The target is the nitrogen-fixing NifU domain protein from Candidatus Parvarchaeota, possibly a single domain of it.

Target sequence: MEDDKFYELVELYRNPEHYGKLSKYNYSENGYSPSCGDKFSVYLDVENGIVKDASFDGKGCVISTVSLSKLCSFLIGKPLKEIEKMELKDVESLLGIEDISISRVKCATVGLDAVKKVYKEVKGS

Starting binder: SQEFFEKFFEKIARKRFSKESYEKAKSILERHKINVDNPFDLVELLFDAERYSDEETLEKIKRILQ

The two are predicted to dock like this:
């Protein structure tokens, strides 16, 4: 792992982007990671299928917190449906990390899974 | 291993974490014979050692490693 990427992750964990409940949102979901004991919520303002804004709050490990922060940054301005085909490899790309250990996979995908639940809600309406 | 953790701390983590957090984390791993060879697990441990009691820190690292 490159030192610069590692420092970036540590700094983002200490000061995550998109942290805090949105003042305006129409969808939210909870995320849980049993392996880390993570508990967080994701908030999305989705208008006409487009993610206008995204945030999260709660408590989690480094990987889950940073992946949520980067996922929120990625989604803003994009069709929510892009989440449908996203997988672990896409989260690894957002983080700039390869070969996340098996014990960390659930931490890395907890945000992705929560947003997929929102998409199912949006799609089913 | 302890040797991996020492090298990781000196090379990378010392700029971002206190020696106190390192010594606490190291002591927990040694006393409980826990082996950590993943840098992210070590970063988590260092953050937890910074924030939580020894008992809470131990519980969190055990949960991650099973």
């Amino acid at each position: 792992m490159e030192d610069d990427k590692f420092y970036e992750l540590v700094e983002l964990y200490r000061n995550p982007e998109h942290y805090g409940k949105l003042s305006k949102y129409n969808y939210s979901e909870n995320g849980y990671s049993p392996s880390c004991g993570d508990k967080f919520s994701v908030y999305l303002d989705v208008e006409n299928g487009i993610v206008k804004d995204a945030s999260f709050d709660g408590k989690g490990c480094v990987i889950s917190t940073v992946s949520l922060s980067k996922l929120c940054s990625f989604l803003i301005g994009k069709p929510l449906k892009e989440i449908e085909k996203m997988e672990l490899k896409d989260v690894e790309s957002l983080l700039g990390i390869e070969d996340i250990s098996i014990s960390r996979v659930k931490c890395a995908t907890v945000g992705l899974d929560a947003v997929k639940k929102v998409y199912k809600e949006v799609k089913g309406s | 291993s302890q040797e991996f953790f020492e090298k990781f701390f000196e090379k990378i983590a010392r700029k971002r974490f206190s020696k106190e957090s390192y010594e606490k984390a190291k002591s927990i791993l040694e006393r409980h014979k826990i082996n950590v060879d993943n840098p992210f697990d070590l970063v988590e441990l260092l953050f937890d050692a910074e924030r939580y009691s020894d008992e809470e820190t131990l519980e969190k690292i055990k949960r991650i490693l099973q």

All structures here, and every gain, loss or tie in binding, are computational estimates rather than measurements.

## Step 1: position 15

What does K15W, in the binder's first helix, do to the starting design?

Computed binding stays about level. K15 only grazes target Y7, but the variant cannot be placed reliably on the target, so the tie says little about tryptophan here. The starting design remains the baseline, the best design so far and the one each step builds on.

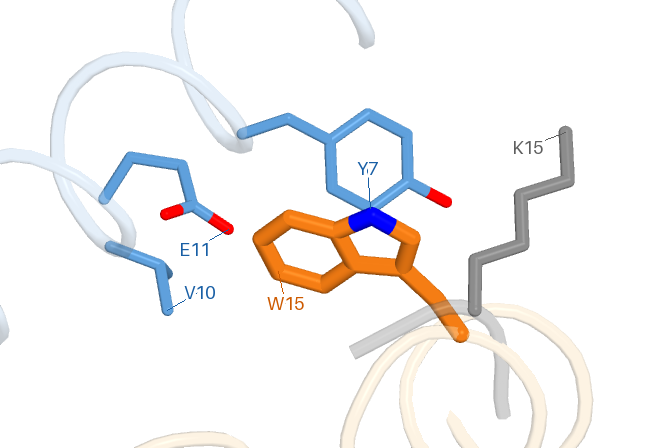
K15W beside target Y7, V10 and E11, with the old side chain gray, the new one orange and target residues blue. Dashes in these pictures mark polar contacts in a single prediction; a bond that most other predictions lack is treated as absent in the text.

## Step 2: positions 11, 16 and 44

How does K11R/R16K/E44D, spanning helices 1 and 3, compare?

It is predicted to improve binding and becomes the baseline. K11 hardly reaches the target, whereas R11 forms a salt bridge with target D3. K16 keeps the old arginine's contacts with target Y7, V10 and R14 but loses its salt bridge to E11. The shorter D44 still hydrogen-bonds to the backbone of target V62 and pairs with R104. The new charge pair may help, though this step cannot separate the three substitutions.

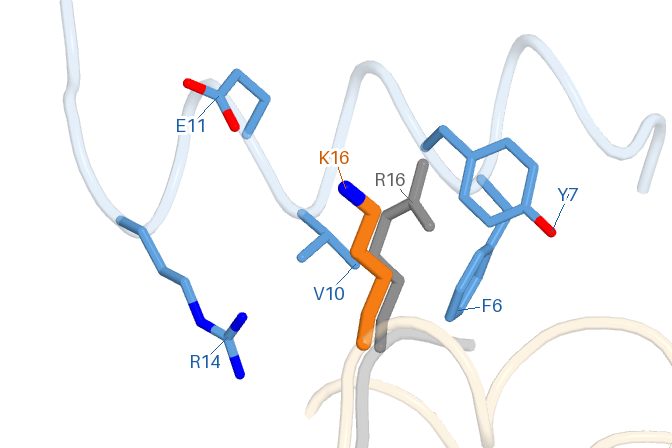
R16K with target F6, Y7, V10, E11 and R14.

## Step 3: positions 40 and 47

What happens when F40I/F47L replaces two aromatic rings in helix 3?

Computed binding goes up, and both substitutions are carried forward. I40 stays against target M1, I63 and I97, giving up L9 and a backbone hydrogen bond to R104. L47 retains target Y13 and V62 but leaves V10 and R14. Lost contacts do not explain a gain; perhaps smaller hydrophobic side chains fit this largely nonpolar surface more comfortably.

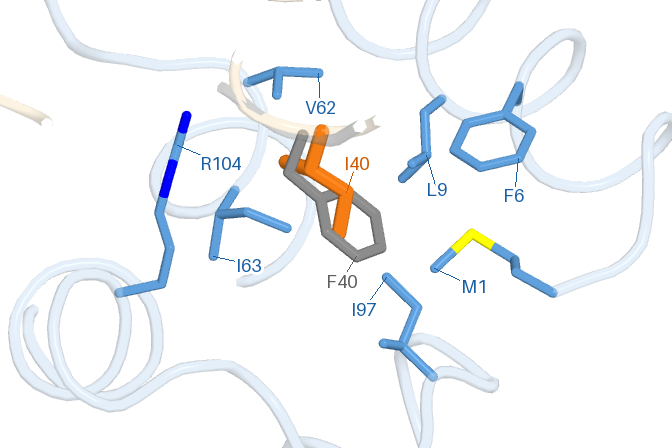
F40I among target M1, F6, L9, V62, I63, I97 and R104.

## Step 4: position 50

What follows from E50R, a charge reversal in helix 3?

The variant underperforms badly in silico and is dropped. E50 forms a salt bridge with target R14, while the variant has no dependable binding arrangement. Replacing that attraction with two facing positive charges is a likely cause.

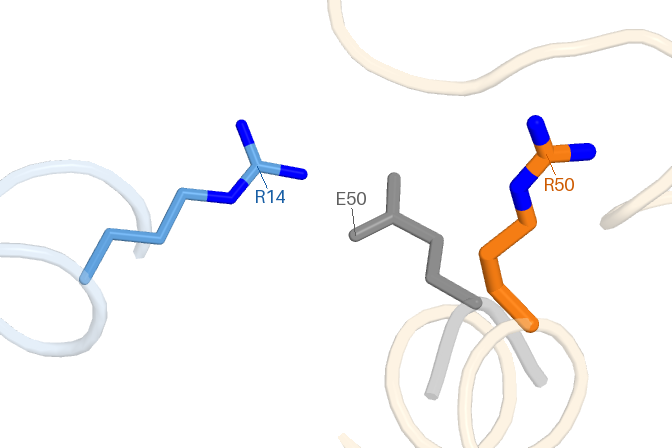
E50R and target R14.

## Step 5: positions 2 and 39

How does the binder respond to Q2N/P39R?

The pair is predicted to weaken binding sharply, so the baseline stands. Q2, in helix 1, has no lasting target contact, while P39 in helix 3 rests against target F6. A long, charged arginine may suit that aromatic neighbor poorly, but the variant's placement is uncertain and neither substitution is tested alone.

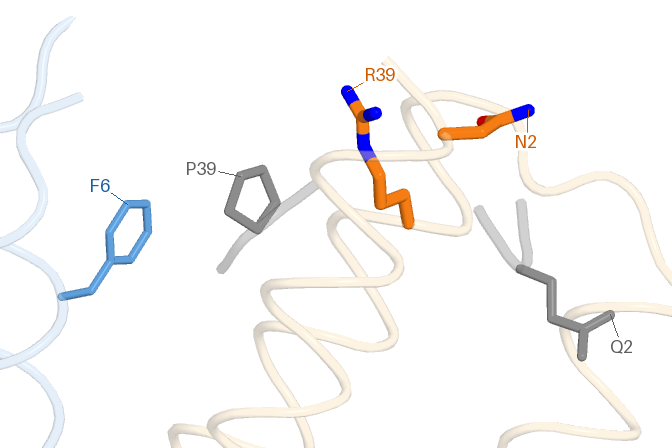
Q2N/P39R laid onto the baseline's pose, with target F6.

## Step 6: position 48

What does D48W bring to helix 3?

It is predicted to strengthen binding and joins the baseline. D48 makes no consistent contact with the target, whereas W48 lies against target C61. The large indole ring probably buries surface that the short, charged aspartate leaves unused.

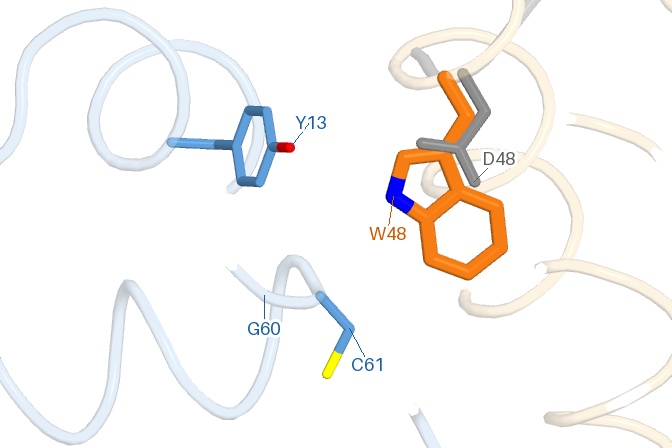
D48W near target Y13, G60 and C61.

## Step 7: position 15

How does K15L fare in helix 1?

Computed binding goes down steeply, and lysine stays. In this baseline K15 leans on target Y7; L15 has no regular partner. Binder I12 also loses target D3, F6 and Y7, while binder V43 gains F6. Helix 1 may have shifted, but these changes do not clearly account for so large a drop.

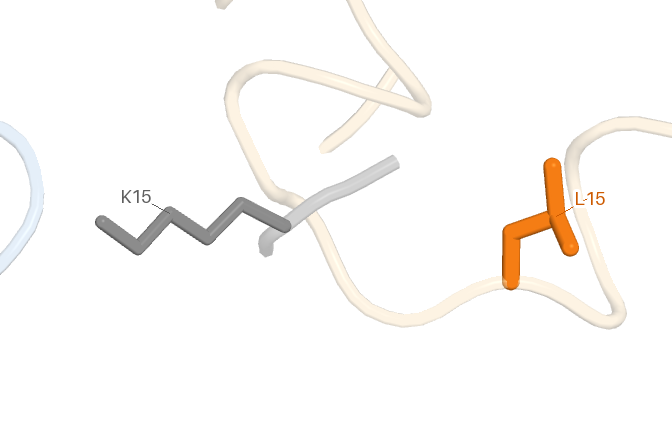
K15L with the old binder laid onto the new pose, and no target residue close enough to be drawn.

## Step 8: position 64

Does the isomer swap I64L in helix 4 change anything?

Predicted binding is essentially unchanged, and the baseline keeps isoleucine. I64 touches target C36 and R104, while L64 holds only R104. Elsewhere, binder K16 leaves target V10 and binder L47 leaves target R14. The position seems to tolerate either branched shape.

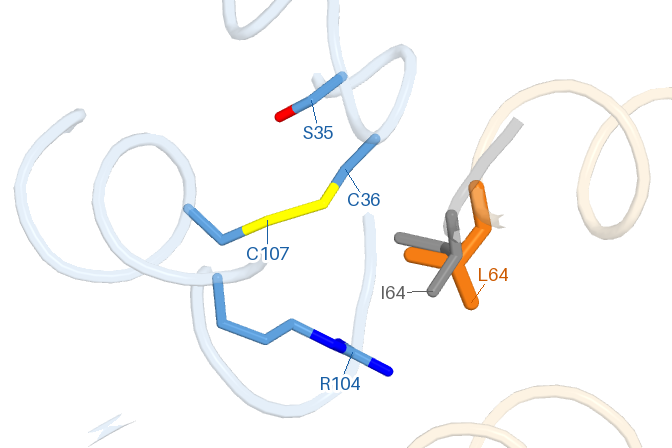
I64L with target S35, C36, R104 and C107.

## Step 9: positions 50, 51 and 63

What comes of removing three charges with E50Q/R51F/R63L?

The combination is predicted to impair binding severely and is set aside. In helix 3, Q50 reduces the salt bridge with target R14 to a hydrogen bond, and F51 loses the arginine's hydrogen bond to target Y13. In helix 4, L63 gives up target C36 and merely brushes P34 and S35. Any of these losses could contribute.

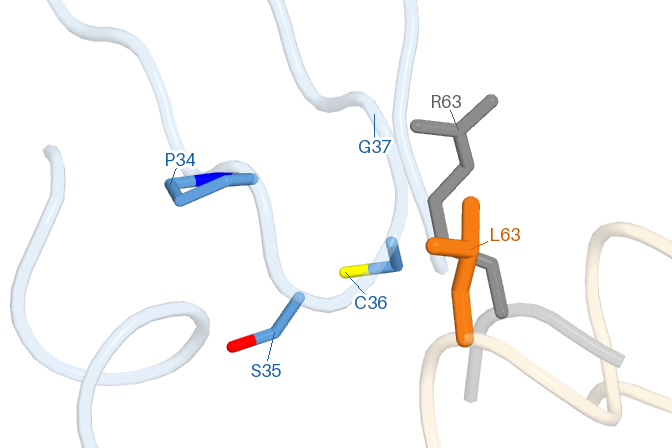
R63L beside target P34, S35, C36 and G37.

## Step 10: position 41

What is the effect of D41Q in helix 3?

It underperforms in silico and is not kept. D41 makes a salt bridge with target R104, which neutral Q41 scarcely reaches. Binder I64 also loses R104, and binder F8 and R51 lose their contacts with target F6 and Y13, respectively. A negative charge here appears to help secure the interface.

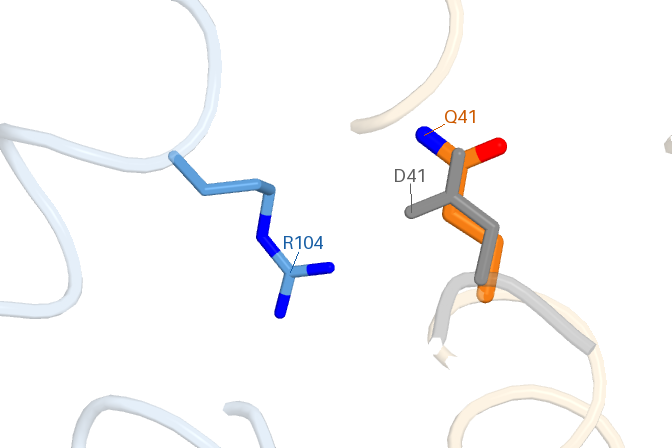
D41Q and target R104.

## Step 11: positions 8, 11 and 41

Where does F8I/R11K/D41V leave the design?

Computed binding falls a long way, and the baseline is unchanged. The original residues each have a target partner: F8 sits against F6, R11 pairs with D3, and D41 pairs with R104. No trustworthy pose emerges for the variant. Losing the charge at 41 fits the D41Q result, but the helix 1 substitutions may share the blame.

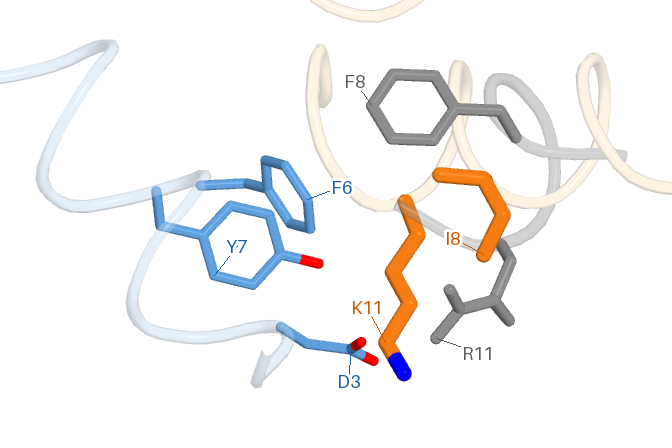
F8I/R11K laid onto the baseline's pose, with target D3, F6 and Y7.

## Step 12: positions 5 and 38

What about F5L/N38S, in helix 1 and the loop before helix 3?

This variant outperforms the baseline by a wide margin in silico and replaces it. Neither F5 nor L5 stays in contact with the target, and S38 gives up the asparagine's faint touch on target S101. Elsewhere, binder I40 gains target V62 and R104, and binder K16 gains target E11. Binder I12 loses the same contacts as in step 7, so that loss alone is a poor guide to the outcome. The benefit is probably indirect, perhaps a better seating of the helices.

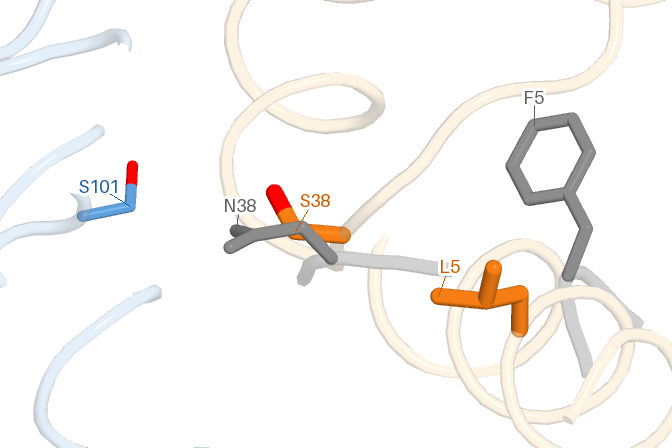
F5L/N38S with target S101.

## Step 13: positions 52 and 63

How does trimming two side chains with Y52F/R63A turn out?

It is predicted to weaken binding greatly and is discarded. Y52, in the loop after helix 3, contacts target K59; F52 does not. R63 now hydrogen-bonds to target Y32 and the P34 backbone and lies against C36, whereas A63 just skims S35. Both lost polar groups may matter, and their effects cannot be separated.

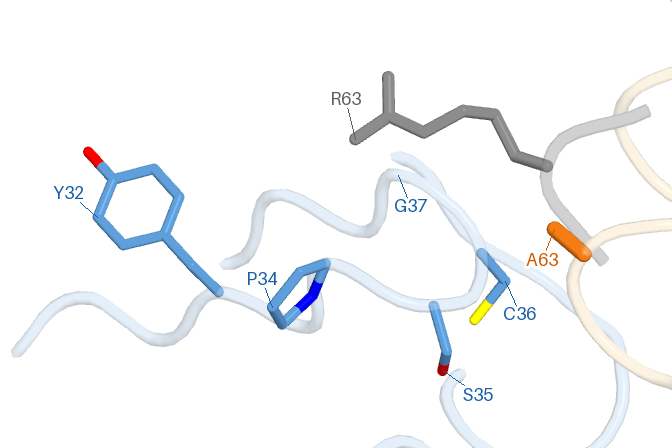
R63A with target Y32, P34, S35, C36 and G37.

## Step 14: position 40

What happens when I40E puts a charge in helix 3?

Computed binding drops heavily, so isoleucine stays. I40 nestles among target F6, V62, I63 and R104. E40 touches I63 and I97 and forms no salt bridge with R104. Placing an unpaired carboxylate among nonpolar side chains probably costs too much in lost hydration.

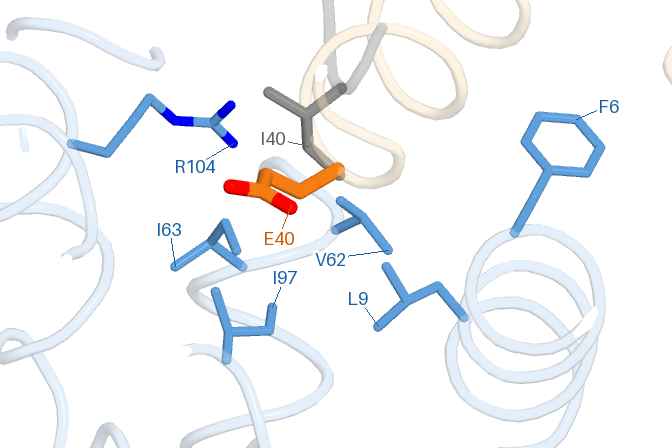
I40E among target F6, L9, V62, I63, I97 and R104.

## Step 15: positions 56 and 60

How do the aromatic rings of E56Y/K60F perform in helix 4?

They underperform markedly in silico and are not adopted. E56 forms a salt bridge with target K59, which Y56 only grazes. K60 pairs with target D38, hydrogen-bonds to the C36 backbone and touches C61; F60 keeps only C61. This region seems to favor complementary charges over extra nonpolar bulk.

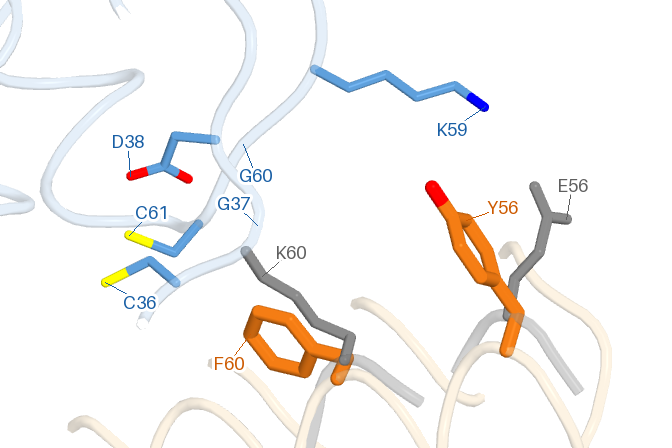
E56Y/K60F with target C36, G37, D38, K59, G60 and C61.

## Step 16: position 11

What does R11H do in helix 1?

A large loss of binding is predicted, and arginine remains. R11 forms a salt bridge with target D3, while the variant's position on the target is unresolved. Histidine is shorter and mostly neutral, so it probably cannot replace that link. Since even lysine hardly reached D3 in the starting design, arginine's length and broad charged tip may both matter.

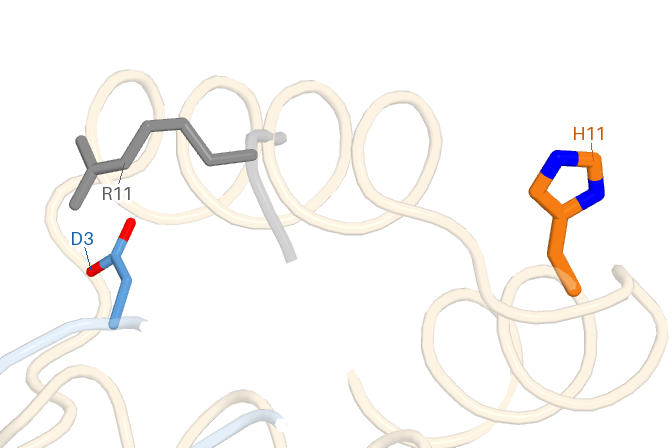
R11H laid onto the baseline's pose, with target D3.

## Step 17: position 44

What if D44E restores the starting residue in helix 3?

It is predicted to impair binding, so aspartate is retained. Both acids touch target C61 and V62, hydrogen-bond to the V62 backbone and pair with R104. The difference lies with their neighbors: binder I40 loses target R104, V43 loses V62, and W48 loses its hydrogen bond to Y13, although other contacts appear. The shorter acid may let helix 3 sit more snugly.

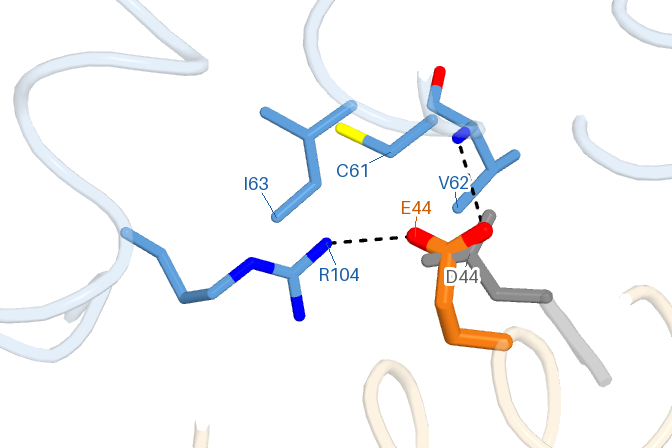
D44E with target C61, V62, I63 and R104.

## Step 18: positions 48 and 63

What results from W48Q/R63W, in helices 3 and 4?

Computed binding goes down, and the baseline holds. Q48 preserves the tryptophan's hydrogen bond to target Y13, but loses its packing against K59 and G60 and its bond to the G60 backbone. W63 trades the arginine's hydrogen bonds to target Y32 and P34 for packing against S33 and G37. That new contact apparently fails to cover the combined losses.

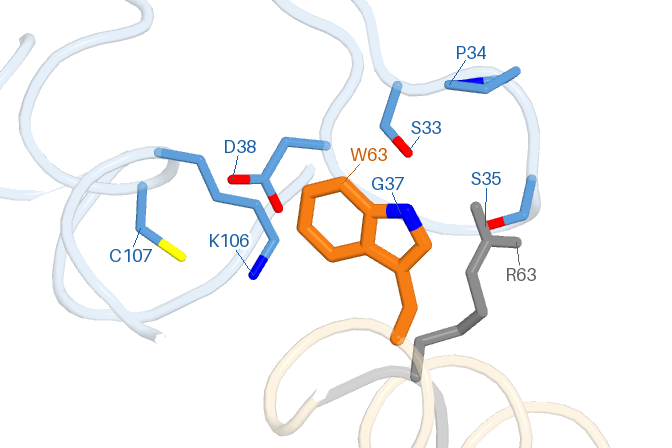
R63W with target S33, P34, S35, G37 and D38.

## The resulting design

The best design overall is the baseline from step 12, carrying F5L/K11R/R16K/N38S/F40I/E44D/F47L/D48W. It far outperforms the start in silico, and its interface is modelled with confidence.

Final binder: SQEFLEKFFERIARKKFSKESYEKAKSILERHKINVDSPIDLVDLLLWAERYSDEETLEKIKRILQ

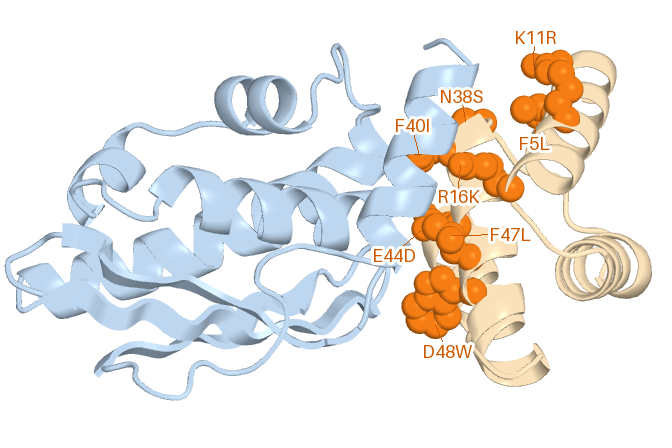
The whole final complex, with the target pale blue, the binder pale orange and side chains that differ from the start as orange spheres.

## What the target wants

The predictions favor a nonpolar center, supplied mainly by binder helix 3. Binder I40, V43 and L47 cover the surface formed by target F6, Y13, V62 and I63, with binder F8 and P39 also against F6. Medium-sized aliphatic residues suit 40 and 47, while 48 benefits from tryptophan, which reaches target Y13, K59 and G60.

Around that center, they favor matched charges: arginine at binder 11 for target D3, aspartates at 41 and 44 for target R104, and glutamate at 50 for target R14. Steps with several substitutions also suggest keeping binder E56 for target K59, K60 for target D38, and R63 for target Y32 and the P34 backbone. Binder L5 and S38 are favored as a pair despite making no steady contact.

The predictions argue against an acid at binder 40, neutralizing 41, reversing the charge at 50, lengthening the acid at 44, histidine at 11, leucine at 15, and exchanging helix 4's charged contacts for hydrophobic ones.